Reshaping a minibinder for a RelE/ParE family toxin

The target is a type II toxin-antitoxin system toxin of the RelE/ParE family, from Cytophagales, possibly a single domain: MQKNLEYDVEFTFHAREDIREIVLWYRNEVEGLEDRFLISLKSSIDLIARNPTNYQVNFGVIRSILLNRFPYRVYYFIEEKVIKILAVIHLKRSPRYIRKRLK

The starting binder has 86 residues: DSSSSSSSSSKARRVRRKFKKLYKAAKKLMAENDDDEEVAKALLKVAKKVPNAGSKYTSREMALLIFLKLRMGYTEEEIEEMFRDQ

Modelled complex:
Amino acid sequence: MQKNLEYDVEFTFHAREDIREIVLWYRNEVEGLEDRFLISLKSSIDLIARNPTNYQVNFGVIRSILLNRFPYRVYYFIEEKVIKILAVIHLKRSPRYIRKRLK
Amino acid sequence: DSSSSSSSSSKARRVRRKFKKLYKAAKKLMAENDDDEEVAKALLKVAKKVPNAGSKYTSREMALLIFLKLRMGYTEEEIEEMFRDQ
Repeated sequence: MQKNLEYDVEFTFHAREDIREIVLWYRNEVEGLEDRFLISLKSSIDLIARNPTNYQVNFGVIRSILLNRFPYRVYYFIEEKVIKILAVIHLKRSPRYIRKRLK
Repeated sequence: DSSSSSSSSSKARRVRRKFKKLYKAAKKLMAENDDDEEVAKALLKVAKKVPNAGSKYTSREMALLIFLKLRMGYTEEEIEEMFRDQ
């Protein structure tokens, strides 16, 4: 019987808040779009979990992956066998700043 | 009103003190060094000396979030609010 040595994935409180805000934003824009975002997010988390050191190091030990089809990066770091999701941030910083710039 | 042995205002004060210490360290290290890896490593050494007790964030998590947000261009006030009242 083979033992699976997978990384545990933990979300910081801040990352959970990021995700909640993004989900609410997309739901308000188009009903159902938040589900597509969550699918893309889960897909990226699964990729990180398979090969956590495979993705670009942005700021020293902080790594990131770009979501498919959504303009967000997931920032994380690795602590022993735990992947800690730090933040989910729009490519152009905060959503408030982005909305202002798009007008 | 009599104070309790454990209160939310006491936890909030410890979190704020921890934030201010790590924020100041991050700003100083970033000013001294352009290499993000060296800054992050040095900041994590500072965070290792800061106790985690009673916080929803470990000191390492807080330190790395501060560094990330500073690189994203957030103000001190915006970053501090991330850790308030949790």

The site centres on target strands carrying Tyr75, Phe77, Glu79, Lys84, Leu86 and Ile89. Around them lie a loop bearing Phe59, Val61 and Ile62, a helix with Phe13 and His14, and the stretch from Arg93 to Arg96. The binder meets this surface mostly with its third helix.

All structures and effects here come from comparing computer predictions, and none is measured. Each step makes one or two swaps in the reference, meaning the best design so far.

What happens to binding with tyrosine in place of the binder's Leu65? It is predicted to be greatly impaired. From the third helix, Leu65 rests against the target's His14 and Leu86, whereas the tyrosine variant cannot be placed reliably. A large polar ring may not fit that space.

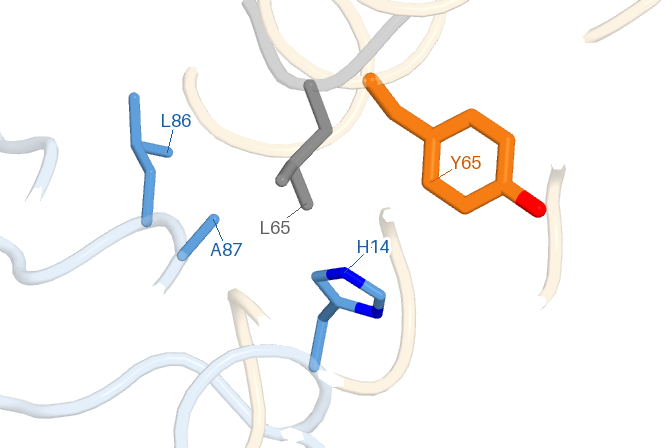
Tyrosine in place of Leu65, laid onto the earlier pose near target His14 and Leu86, with the old side chain gray, the new one orange and target residues blue. Each close-up shows one of several predicted models, with close polar atoms joined by dashes; the text counts only contacts that most of the models share.

How does the favourability of binding change with methionine in place of Lys69 and alanine in place of Gly73? The modelled favourability goes down. Lys69, on the third helix, hydrogen-bonds to the target's His14, while methionine only grazes His14, Ala87 and Ile89. In the following loop, alanine brushes target Arg93 where glycine had no steady contact. The lost hydrogen bond could matter, but either swap may be responsible.

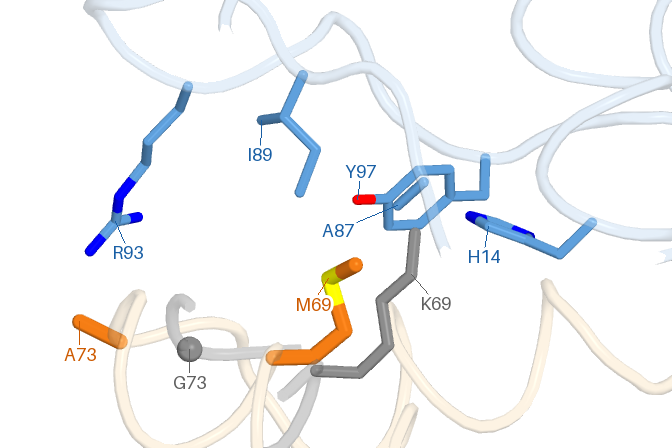
Methionine in place of Lys69 and alanine in place of Gly73, near target His14, Ile89 and Arg93.

Is it bad news to have asparagine in place of Glu61 and valine in place of Leu65? Yes, very bad news for predicted binding. Glu61, also on the third helix, lies against the target's Thr12 and Phe77 and forms a salt bridge with Lys84. The variant has no dependable placement. Asparagine lacks the charge and valine lacks leucine's reach, so both are plausible causes.

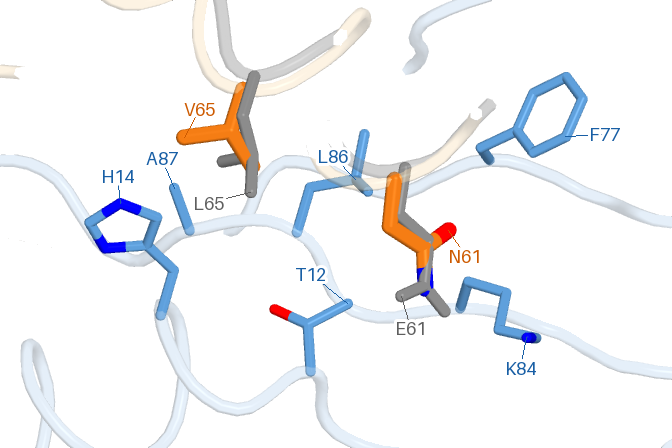
Asparagine in place of Glu61 and valine in place of Leu65, near target Phe77, Lys84 and Leu86.

Does the binder bind better with leucine in place of Arg71? No, it is expected to bind worse. Both side chains reach the target's Phe59 from late in the third helix, and leucine adds Pro95. The binder's Met72 also gains Arg93 and Pro95, but its Phe67 loses Phe59 and its Lys69 no longer nestles against His14. Those losses may outweigh the extra nonpolar contact.

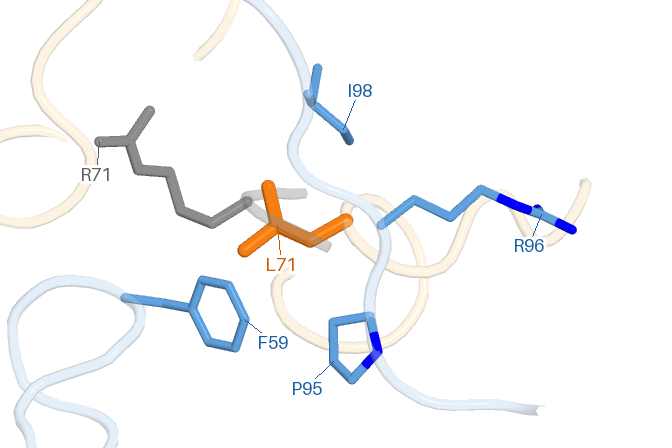
Leucine in place of Arg71, near target Phe59 and Pro95.

Is the target held more firmly with alanine in place of both Lys45 and Leu65? No, far less firmly in the prediction. Position 45, on the second helix, has no lasting target contact either way. Ala65 loses the target's His14 and only skims Leu86. The gap left by leucine is the likelier cause, although the swaps are not separated.

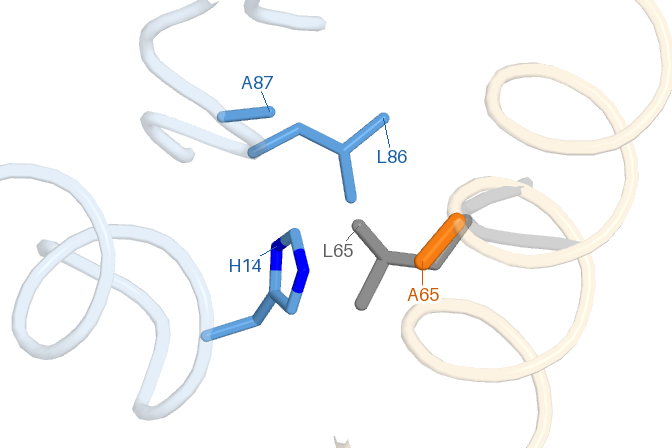
Alanine in place of Leu65, near target His14 and Leu86.

What do isoleucine in place of Leu68 and histidine in place of Lys69 do to binding? They are computed to impair it severely. Leu68 sits among the target's Phe59, Tyr75 and Ile89, and Lys69 reaches His14. With both changed, no trustworthy arrangement emerges. Isoleucine branches closer to the backbone and histidine is shorter and stiffer than lysine, so either could spoil the fit.

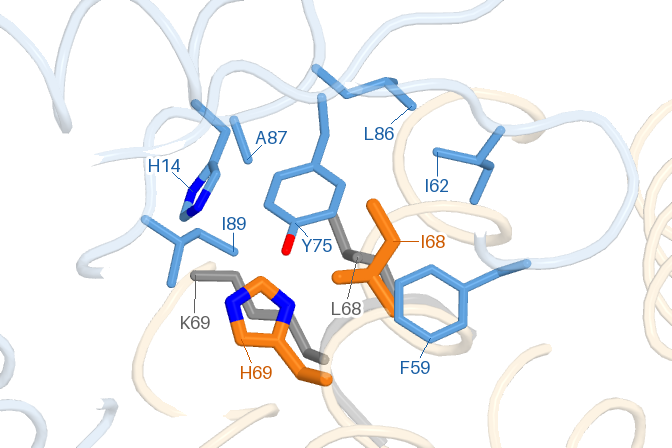
Isoleucine in place of Leu68 and histidine in place of Lys69, near target His14, Phe59, Tyr75 and Ile89.

Which way does the favourability of binding move with methionine in place of Leu65? It is predicted to fall. Methionine keeps contact with the target's His14 and Leu86, though the binder's Lys69 stops leaning on His14. This is the mildest setback among the changes at position 65, which suggests that a medium-sized nonpolar side chain suits the spot and leucine's shape suits it best.

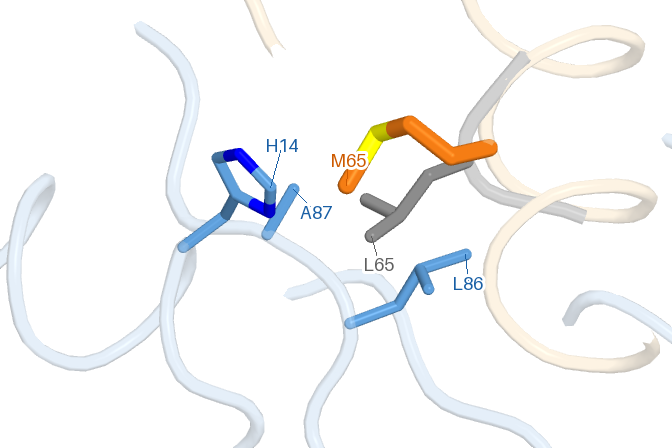
Methionine in place of Leu65, near target His14 and Leu86.

Is tyrosine in place of Ala40 bad news for the binder? Yes, predicted binding suffers badly. Ala40, on the second helix, lies against Val61 in the target's loop, and the variant has no reliable position on the target. There is probably too little room here for an aromatic ring.

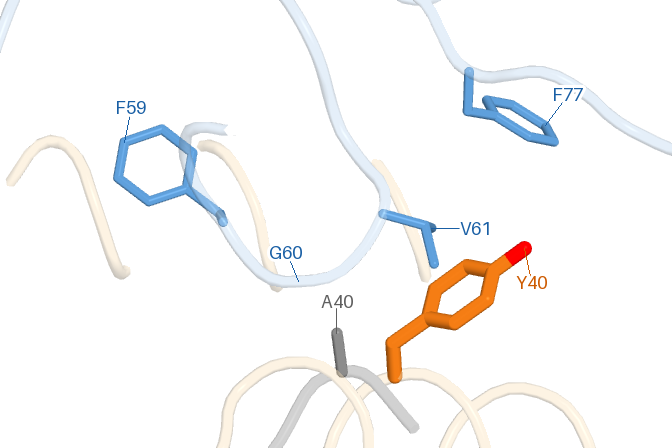
Tyrosine in place of Ala40, near target Phe59, Gly60 and Val61.

Does asparagine in place of Lys69 make for better binding? No, modelled binding is much worse. Lysine reaches the target's His14, but with asparagine the complex is too uncertain to read contacts from. Asparagine is short and relatively unfavourable in helices, so the cost could lie in reach or in the third helix itself.

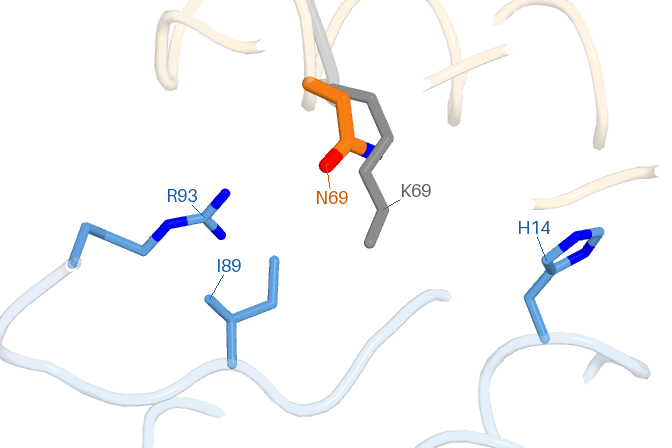
Asparagine in place of Lys69, near target His14, Ile89 and Arg93.

Do alanine in place of Lys18 and lysine in place of Arg60 leave the target more firmly bound? Yes, more firmly by prediction, and this design becomes the reference. Position 18, on the first helix, has no steady target contact before or after. Early in the third helix, Lys60 keeps arginine's salt bridge to the target's Glu79. The contacts do not explain the gain, and neither swap can claim it alone.

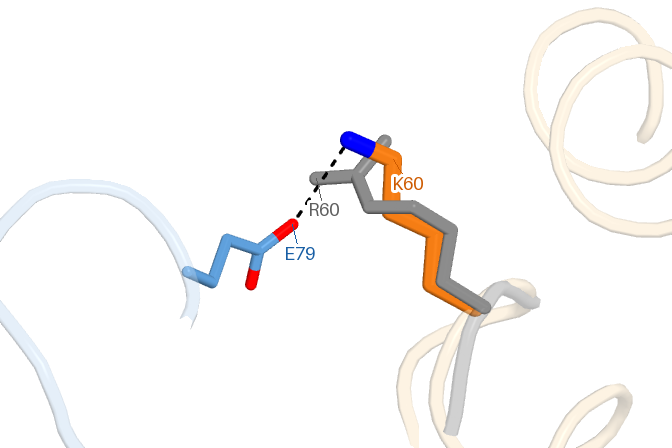
Lysine in place of Arg60, beside target Glu79.

How does binding fare with threonine in place of Tyr57 and lysine in place of Arg71? It is predicted to improve, so both swaps carry forward. In the loop before the third helix, Tyr57 touches the target's Phe13 and His14 and hydrogen-bonds to the His14 backbone. Threonine gives up Phe13 but still touches and hydrogen-bonds to His14. Lys71 keeps target Phe59 and adds a backbone hydrogen bond to Arg96.

Meanwhile, the binder's Phe83 gains His14 and its Lys69 loses it, so that lysine's hydrogen bond appears dispensable here. The rearrangement at either end of the helix could account for the gain.

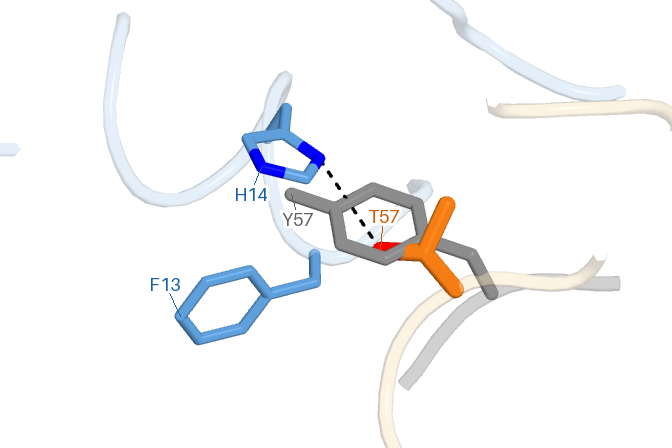
Threonine in place of Tyr57, near target Phe13 and His14.

How is the favourability of binding affected by serine in place of Ala40? The computed favourability goes up, and serine joins the reference. By now Ala40 only brushes the target's Phe59, Gly60 and Val61. Serine settles against Val61 and hydrogen-bonds to its backbone. Unlike tyrosine, it seems small enough to fit while offering the loop a hydroxyl group.

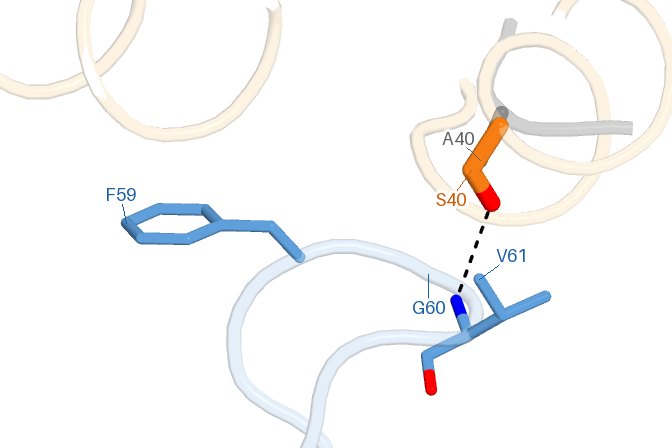
Serine in place of Ala40, near target Phe59, Gly60 and Val61.

Are methionine in place of Leu64 and threonine in place of Gly73 bad news? No, predicted binding is about the same, and the reference stands. Leu64 sits in the middle of the site against the target's Val61, Ile62, Phe77 and Leu86, and methionine keeps all but Val61. Thr73 loses glycine's faint contact with target Pro95 and Arg96.

The binder's Lys60 gains packing against Glu79, while its Thr57 and Met72 lose hydrogen bonds and its Tyr74 leaves Pro95. Methionine probably preserves enough nonpolar contact, though the swaps could offset each other.

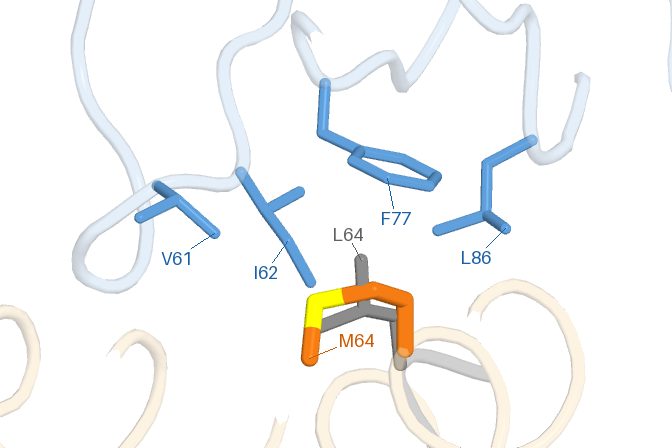
Methionine in place of Leu64, near target Val61, Ile62, Phe77 and Leu86.

Does the binder do better with glutamine in place of Lys60? No, it is expected to bind about as well, and lysine stays. The salt bridge to the target's Glu79 gives way to a glancing contact. That charge pair apparently contributes little, perhaps because water competes for it.

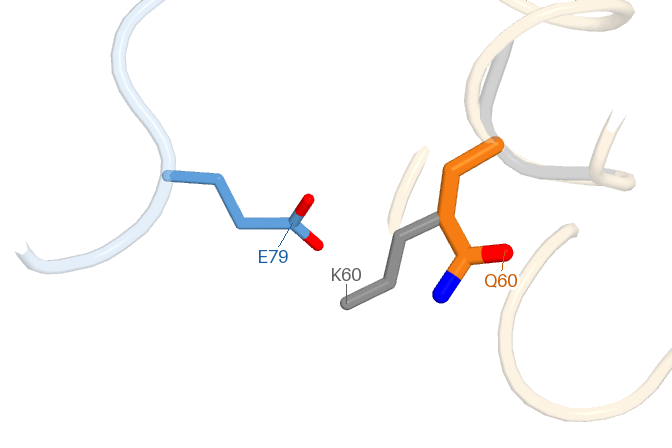
Glutamine in place of Lys60, beside target Glu79.

Is the target gripped more firmly with histidine in place of Tyr74? No, about as firmly in the model, so tyrosine remains. From the loop after the third helix, Tyr74 rests on the target's Pro95, whereas histidine just grazes Arg93. The binder's Met72 also loses Ser94 and its backbone hydrogen bond with Arg96. This edge of the interface seems forgiving.

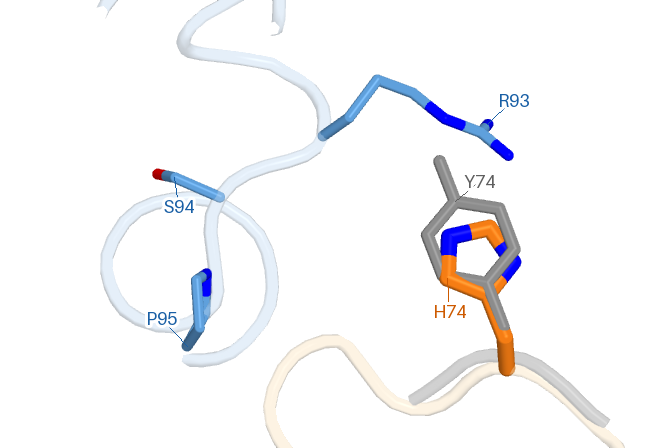
Histidine in place of Tyr74, near target Arg93, Ser94 and Pro95.

What becomes of binding with glutamate in place of Leu64 and isoleucine in place of Met72? It is predicted to be heavily impaired, and the binder takes up a different position. Glu64 abandons leucine's nonpolar patch for a salt bridge with the target's Lys42. Met72 lies against target Tyr75, Ile89 and Ser94, but Ile72 meets Phe11, Arg16 and Ile19, with a backbone hydrogen bond to Arg16. The cost of burying a charge at position 64 could explain the move, though isoleucine may contribute.

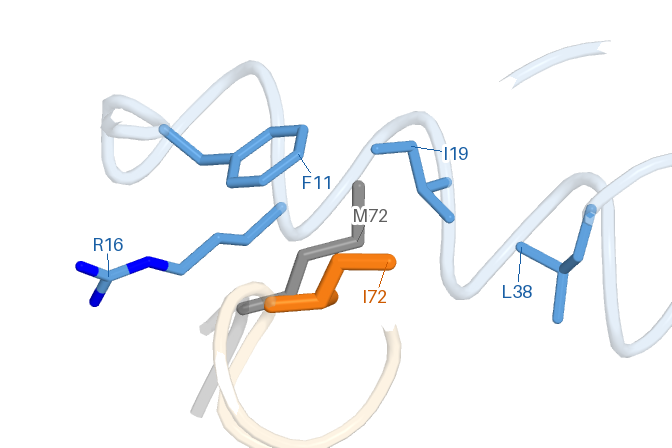
Isoleucine in place of Met72, with the old binder laid onto the new pose, near target Phe11, Arg16 and Ile19.

The best design overall carries Ala18, Ser40, Thr57, Lys60 and Lys71. It has a confidently modelled interface and is predicted to bind far better than the start: DSSSSSSSSSKARRVRRAFKKLYKAAKKLMAENDDDEEVSKALLKVAKKVPNAGSKTTSKEMALLIFLKLKMGYTEEEIEEMFRDQ

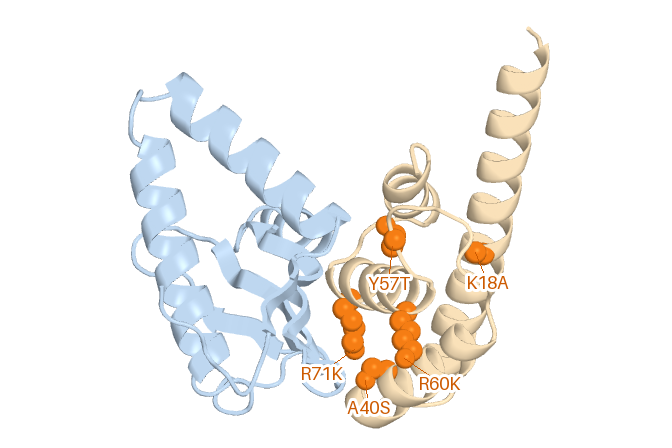
The whole final complex, with the target pale blue, the binder pale orange and side chains that differ from the start as orange spheres.

For this target, the predictions favor a nonpolar face on the binder's third helix. Leu64 covers the target's Val61, Ile62, Phe77 and Leu86, Leu65 meets His14 and Leu86, and Leu68 and Met72 share Tyr75 and Ile89. Position 65 prefers leucine to every alternative tried, while 64 appears to accept methionine. Binder Asp36, Phe67, Leu68 and Lys71 gather around the target's Phe59.

Around that core, the predictions favor a small hydrogen-bonding residue at binder position 40, facing the target's Val61 backbone. Thr57 and Lys71 are favored as a pair. Glu61, which pairs with target Lys84, is worth keeping, although it is never changed alone. So is Lys69, even without its early His14 contact. Positions 60 and 74 look more flexible. The choices to avoid are bulky rings at 40 or 65, asparagine at 69, leucine at 71 and, probably, a shortened side chain at 65 or a charge at 64.